Nanobody design against AF_0307

The target was the uncharacterized protein AF_0307 from Archaeoglobus fulgidus.

Target sequence: GSAVDYILEKNFGDRFVKKEFKLWPYYENIKEVIKWIENESDAVAFSSHTARLFDSTLLERRGIKIIPIIFVRHPIIRIHSAYHYERKQVDIFRPGPVIARNTDFKGYVEIRLAIPRQEFNVSNFHVFRLADMLHGEKNMKPLEKALIALKRLPFIGLVEEFEKSMTKLEETVREYFPEFKASVIRTNVQFSPDMPLEERLKIIKNEVGKDFYKKLMEINEEDMVLWEKVVDMYKEGF

Starting nanobody, numbered sequentially along the chain: EVQLLESGGGEVQPGGSLRLSCAASGFTFSSYAISWYRQAPGKQREWVSFITSGGSTTYAESVKGRFTISRDNAKNTLYLQMSSLRAEDTAVYYCAARTYVSYGKSWYDYWGQGTLVTVKP

The predicted pose of the binder on its target:
Amino acid sequence: GSAVDYILEKNFGDRFVKKEFKLWPYYENIKEVIKWIENESDAVAFSSHTARLFDSTLLERRGIKIIPIIFVRHPIIRIHSAYHYERKQVDIFRPGPVIARNTDFKGYVEIRLAIPRQEFNVSNFHVFRLADMLHGEKNMKPLEKALIALKRLPFIGLVEEFEKSMTKLEETVREYFPEFKASVIRTNVQFSPDMPLEERLKIIKNEVGKDFYKKLMEINEEDMVLWEKVVDMYKEGF
Amino acid sequence: EVQLLESGGGEVQPGGSLRLSCAASGFTFSSYAISWYRQAPGKQREWVSFITSGGSTTYAESVKGRFTISRDNAKNTLYLQMSSLRAEDTAVYYCAARTYVSYGKSWYDYWGQGTLVTVKP
């Protein structure tokens, strides 16, 4: 997200680059992402909302070590936050902002689910993104792929444990960039008084109604499994 | 069996109007967002408009202000009122729905056969 972009910009300046890609088809996406990384020979940090995850060995054979910086968040909170973020965008051409500005949250979810290839925006988003690491494993279920990817990743962040996540990010990145500082974000984020997770979920449940909330939980069941795994990892101090 | 059957297409002069209908059956129509798409010859299918189960509407910029989507849940029918039609609106128009089946937790895409709208030069 933008907090991570800020950290990368502060640490790497002109060696931090951003780019967006067409999401489909998968193999064209990763082809363009790999080309971007190779062509930006002076850059060391890369940010994209639309770059899809791939097996890092594709670049390691070319002498490039990749450290993916990926965060997970409670799936219902993530979707609700995405809705509110998109409502604020002034873009009149991209369907996400247009949908968000013209619907309530329930309506936003309904329409996103109704558009082919856009259900991942509101259904098992994190599993969808992580499963891309093992995209070629056609006999493996998405959650299984995501859990394997989780074990292989050098870093995974948890939005609900943001400060612990920044500490782990520093530890991971400092192996390669010893002066890397994630504490810069805490200095520039003066406060973030968030209500407890359970209270936020109750507000959303009241907003969409019990029956629709049950549907939201059902279509995000795999993301709940993934999120709970990461929560447990952060509780145990991995 | 889910069915979506479009009607109301035809030829019209620029500036003219048409009303498309989509008769739906085989699912709980009132519980789902329903949509119109269109596909011009040689072009990719593109989104036109959505209507939520609660009646909220969303339009592609190219048709906003000229097209009105509506639904009649008692008749299981979706409508698209098109006005101020232009040559670029020439396309086959499709009614579409995605449904959810909790057993197996599957998403199913349903499309009508389409109805042709031709706006003459």

All structures and effects described here are predictions from a structural model, plausible but not verified by experiment.

Trial 1. S53R with D109W gave what was expected to be a much weaker binder. The binder's Ser53 had hydrogen-bonded to target Glu110 through both backbone and side chain, and its Asp109 had rested against target Pro116. With two bulky replacements, the nanobody could not be placed reliably, and neither change could be blamed alone. The starting design remained the parent sequence.

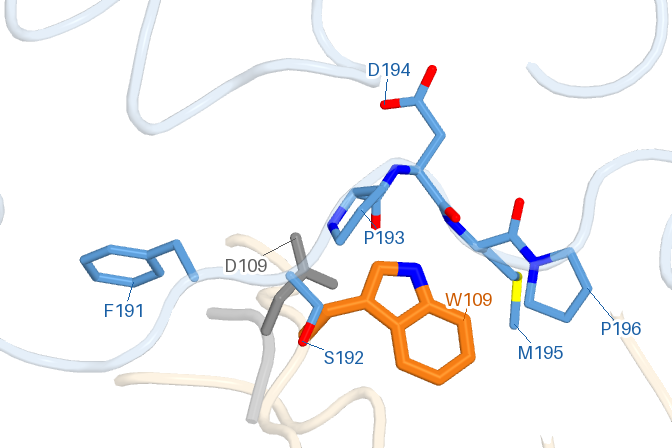
D109W with the old binder laid onto the new pose, showing the old side chain in gray, the new one in orange and target residues Phe191 to Pro196 in blue. In every panel, a dashed line is a polar contact in that particular model; the description keeps to bonds found in a majority of the models.

Trial 2. With F50T and T58N in CDR2, the design was expected to be a stronger binder. Phe50 had lain against target Ile111 and Ile115, whereas the smaller Thr50 met Ala114. Position 58 moved from target Val98 and Ile99 to Ile111. The nanobody settled differently: its Tyr37 gained a hydrogen bond to the backbone of target Ala114, and its Trp47 reached Ala114 and Ile115. Removing the phenyl ring may have let the framework approach, although the changes were not separated. Both entered the parent sequence.

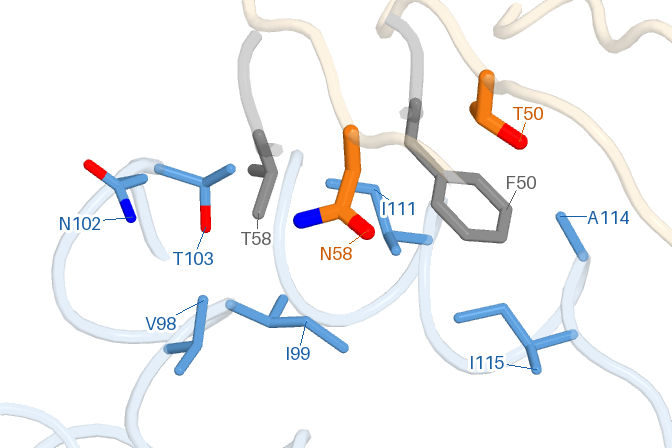
T58N and F50T with target residues including Val98, Ile99, Ile111, Ala114 and Ile115.

Trial 3. Y103G in CDR3 left expected binding about the same. Neither tyrosine nor glycine held a steady contact with the target, which probably made the ring dispensable. Elsewhere, binder Tyr100 gained a hydrogen bond to target Glu218, while binder Arg98 lost its bond to the backbone of target Leu113. The change was not kept.

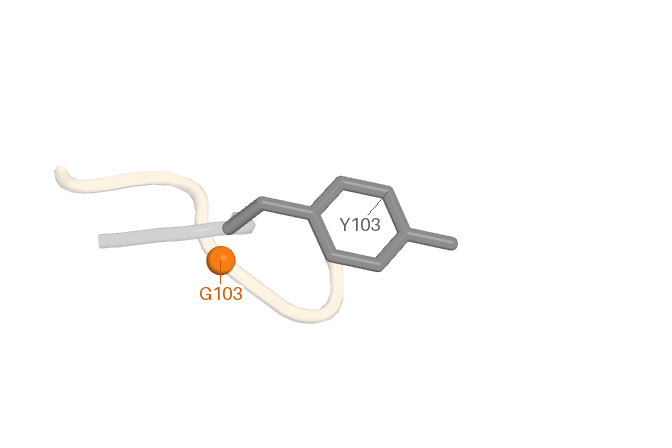
Y103G, with no target residue near enough to draw.

Trial 4. The CDR3 variant S106T was expected to be a far weaker binder. Ser106 had only grazed target Lys215 and Glu218, and Thr106 made no lasting contact. The nanobody moved, separating its Ala33 from target Glu110 and its Trp47 from target Ala114 and Pro116. The local contacts did not explain so large a loss, though the branched side chain may have altered the loop's shape. Ser106 stayed.

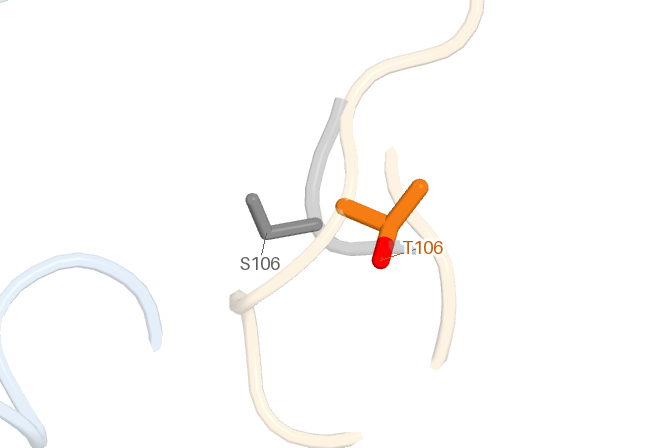
S106T with the old binder laid onto the new pose and no target residue in range.

Trial 5. N58Y in CDR2 was expected to yield neither a stronger nor a weaker binder. Asn58 had touched only target Ile111, while the tyrosine spread across Val98, Ile99, Ile111 and Ile115. An aromatic ring suits such a hydrophobic patch, but the wider coverage brought no clear predicted benefit. The parent sequence was unchanged.

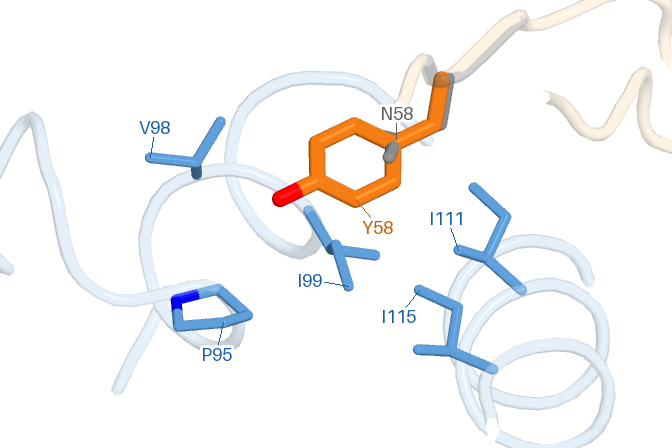
N58Y with target Pro95, Val98, Ile99, Ile111 and Ile115.

Trial 6. Pairing T52S with N58Y produced a binder of about equal expected strength. Ser52, a methyl group smaller than threonine, kept target Glu110 and Ile111 but lost Gly107. Tyr58 covered the hydrophobic patch again and reached target Pro95, while binder Trp47 left target Ala114. Gains and losses may have cancelled, and neither change was retained.

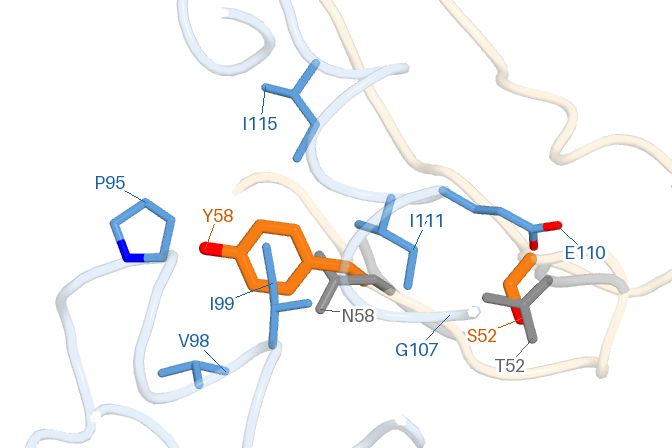
N58Y and T52S with target residues including Pro95, Ile99, Gly107, Glu110 and Ile111.

Trial 7. N58Y with G104S also made little difference to expected binding. Tyr58 added target Ile99 and Ile115 to the existing Ile111 contact. Position 104 in CDR3 had no steady partner as either glycine or serine, consistent with a small role at the interface. The parent sequence stood.

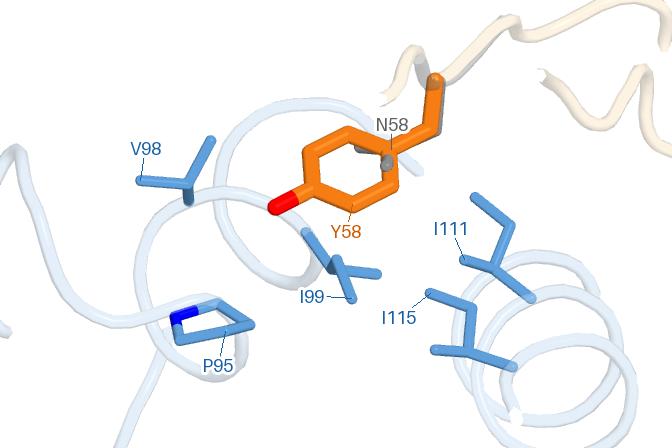
N58Y beside target Pro95, Val98, Ile99, Ile111 and Ile115.

Trial 8. The combination of T50V, N58Y, T99S and S102T was expected to be a slightly stronger binder. Val50, with a methyl in place of threonine's hydroxyl, kept target Ala114 and added Ile111. Tyr58 again extended from target Ile111 to Ile99 and Ile115. CDR3 positions 99 and 102 had no steady contacts before or after. A more continuous nonpolar face on CDR2 was a plausible cause, but no single change could be credited. All four passed into the parent sequence.

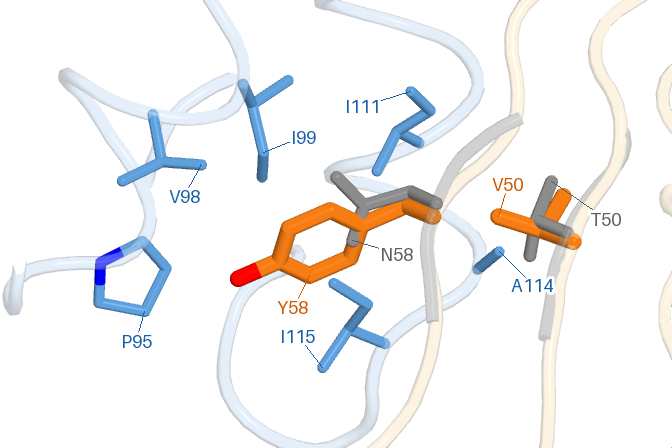
N58Y and T50V with target residues including Ile99, Ile111, Ala114 and Ile115.

Trial 9. After W107K in CDR3, expected binding was essentially unchanged. Trp107 had lain against target Leu113, Glu119, Ser123 and Ile219, and the lysine held none of these. Binder Tyr100 picked up target Ile219 and binder Val101 picked up target Glu119, so the rest of the loop may have compensated. Trp107 was kept.

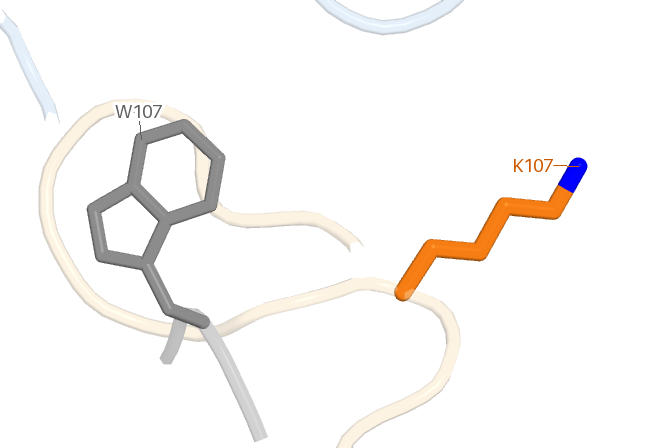
W107K with the old binder laid onto the new pose and no target residue close enough to show.

Trial 10. R98L in CDR3 was expected to make a weaker binder. Arg98 had touched target Leu113 and hydrogen-bonded to its backbone. Leucine contacted target Leu113 and Glu110, but its side chain could offer neither a hydrogen bond nor a positive charge near Glu119. Binder Trp107 also lost target Leu113 and Ile219. Because the backbone bond had vanished at little cost in trials 3 and 9, the lost charge or the rearranged loop may have mattered as well. The change was dropped.

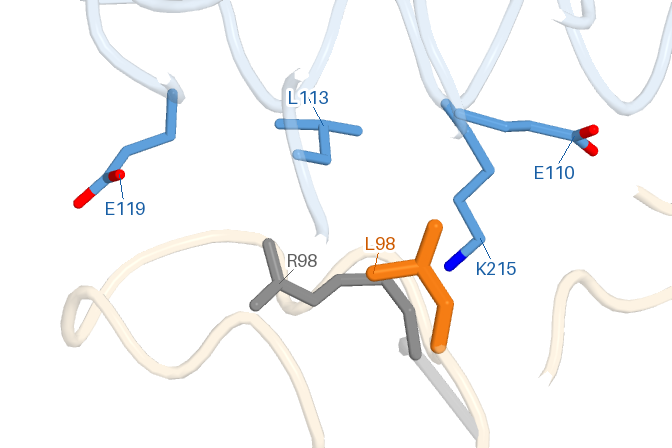
R98L with target Glu110, Leu113, Glu119 and Lys215.

Trial 11. With T102R in CDR3, the nanobody was expected to be a stronger binder. Thr102 had lacked a steady partner, whereas the longer arginine hydrogen-bonded to target Ser123. Binder Tyr100 gained contacts with target Phe212 and Ile219, and binder Lys105 with target Pro142. The new bond may have helped seat the loop, perhaps aided by attraction to the nearby target Glu222. Arg102 joined the parent sequence.

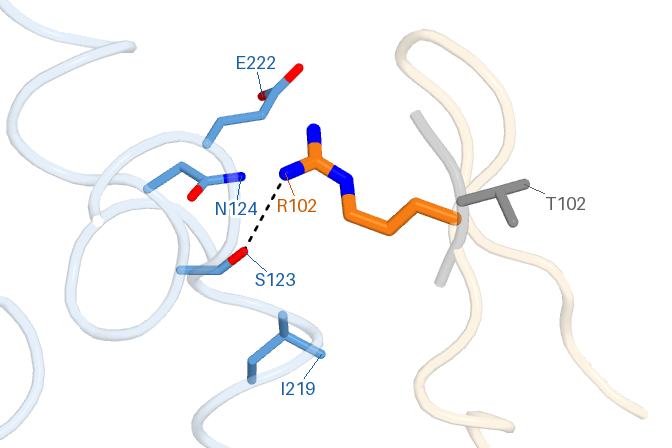
T102R with target Ser123, Asn124, Ile219 and Glu222.

Trial 12. S35G in CDR1 and A97K in CDR3 together left expected strength much as it was. Ser35 had only brushed target Ala114, and Gly35, Ala97 and Lys97 had no steady contacts, so little was probably at stake. Binder Tyr32 gained a hydrogen bond to target Lys215, while binder Trp107 lost target Glu119. Neither change was carried forward.

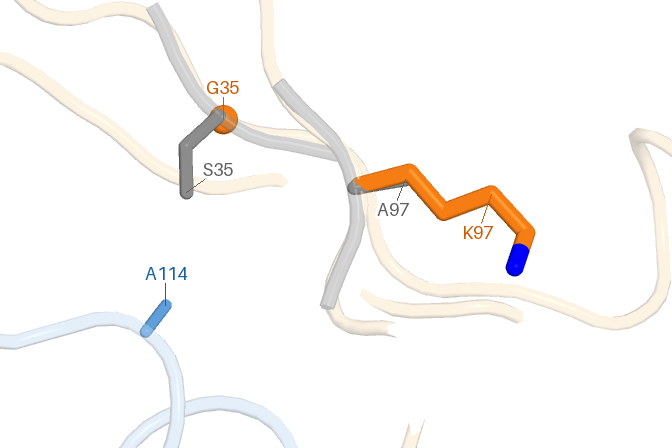
S35G and A97K with target Ala114.

Trial 13. The variant with S31D in CDR1 and T52S in CDR2 was expected to be a comparable binder. Position 31 stayed at the fringe of target Glu110, and Ser52 again gave up target Gly107. Binder Ser56 gained hydrogen bonds to target Thr103 and the Asn102 backbone, possibly offsetting the loss of the bond from binder Arg102 to target Ser123. The parent sequence was retained.

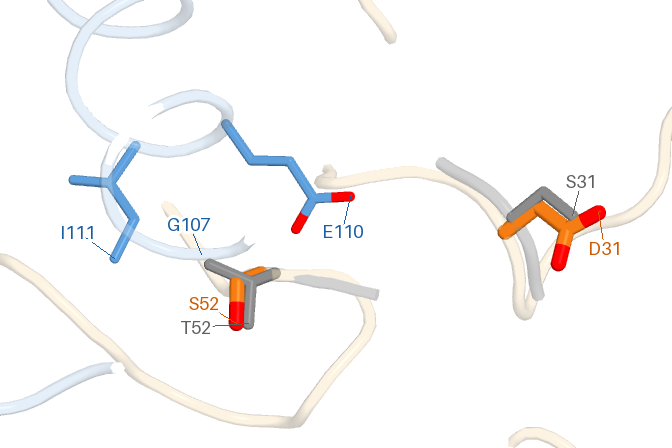
T52S and S31D with target Gly107, Glu110 and Ile111.

Trial 14. S53N with the reversion R102T was expected to give a much weaker binder. Asn53 kept the backbone hydrogen bond to target Glu110, but its side chain bonded to target Lys106 instead. Thr102 lost target Ser123, and binder Tyr100 left target Phe212 and Ile219. The drop appeared larger than the gain in trial 11, suggesting that Asn53 added to the cost of the reversion. Both changes were discarded.

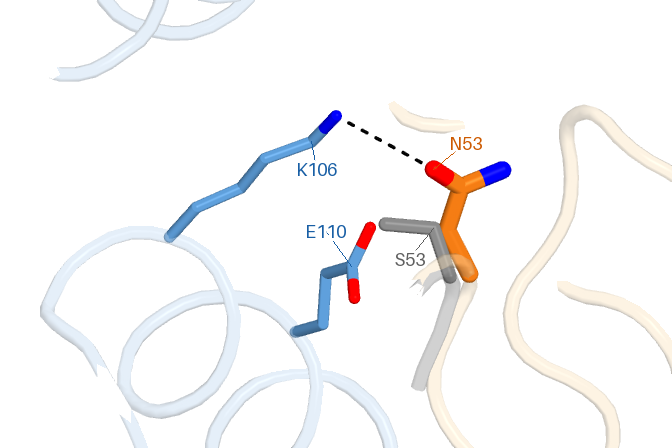
S53N with target Lys106 and Glu110.

The best design came from trial 11. It carried F50V, T58Y, T99S and S102R relative to the start and was expected to be a far stronger binder, with a confidently modelled interface.

Final sequence: EVQLLESGGGEVQPGGSLRLSCAASGFTFSSYAISWYRQAPGKQREWVSVITSGGSTYYAESVKGRFTISRDNAKNTLYLQMSSLRAEDTAVYYCAARSYVRYGKSWYDYWGQGTLVTVKP

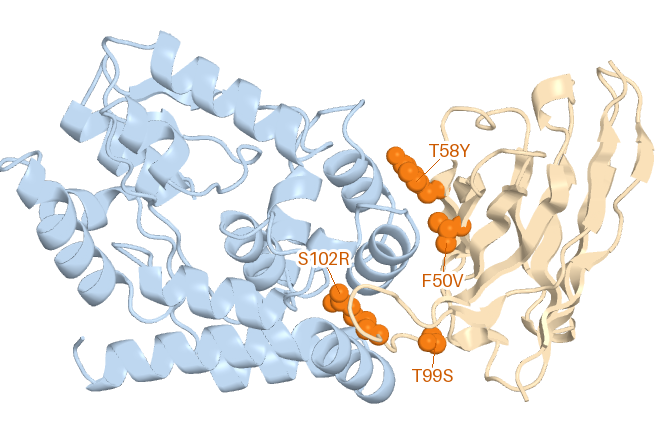
The final complex, with the target in pale blue, the binder in pale orange and side chains that differ from the start as orange spheres.

The predictions favored a binder that covered the target's hydrophobic Ile99, Ile111, Ala114 and Ile115, using a compact residue at binder position 50 alongside Trp47. Tyr58 fitted this patch but gave no advantage alone. Binder position 53 appeared to need a small hydrogen-bonding side chain, serine, facing target Glu110. In CDR3, the predictions favored Arg98, which bonded to the target's Leu113 backbone and formed a salt bridge with Glu119, and Arg102, which reached target Ser123. The binder's aromatic Tyr100 covered target Leu113, Phe212, Lys215 and Ile219, while its Trp107 was replaceable by lysine despite broad contacts. The changes to avoid in the binder were leucine at 98, threonine at 106 and probably larger residues at 53, although those were tried only in pairs with other changes.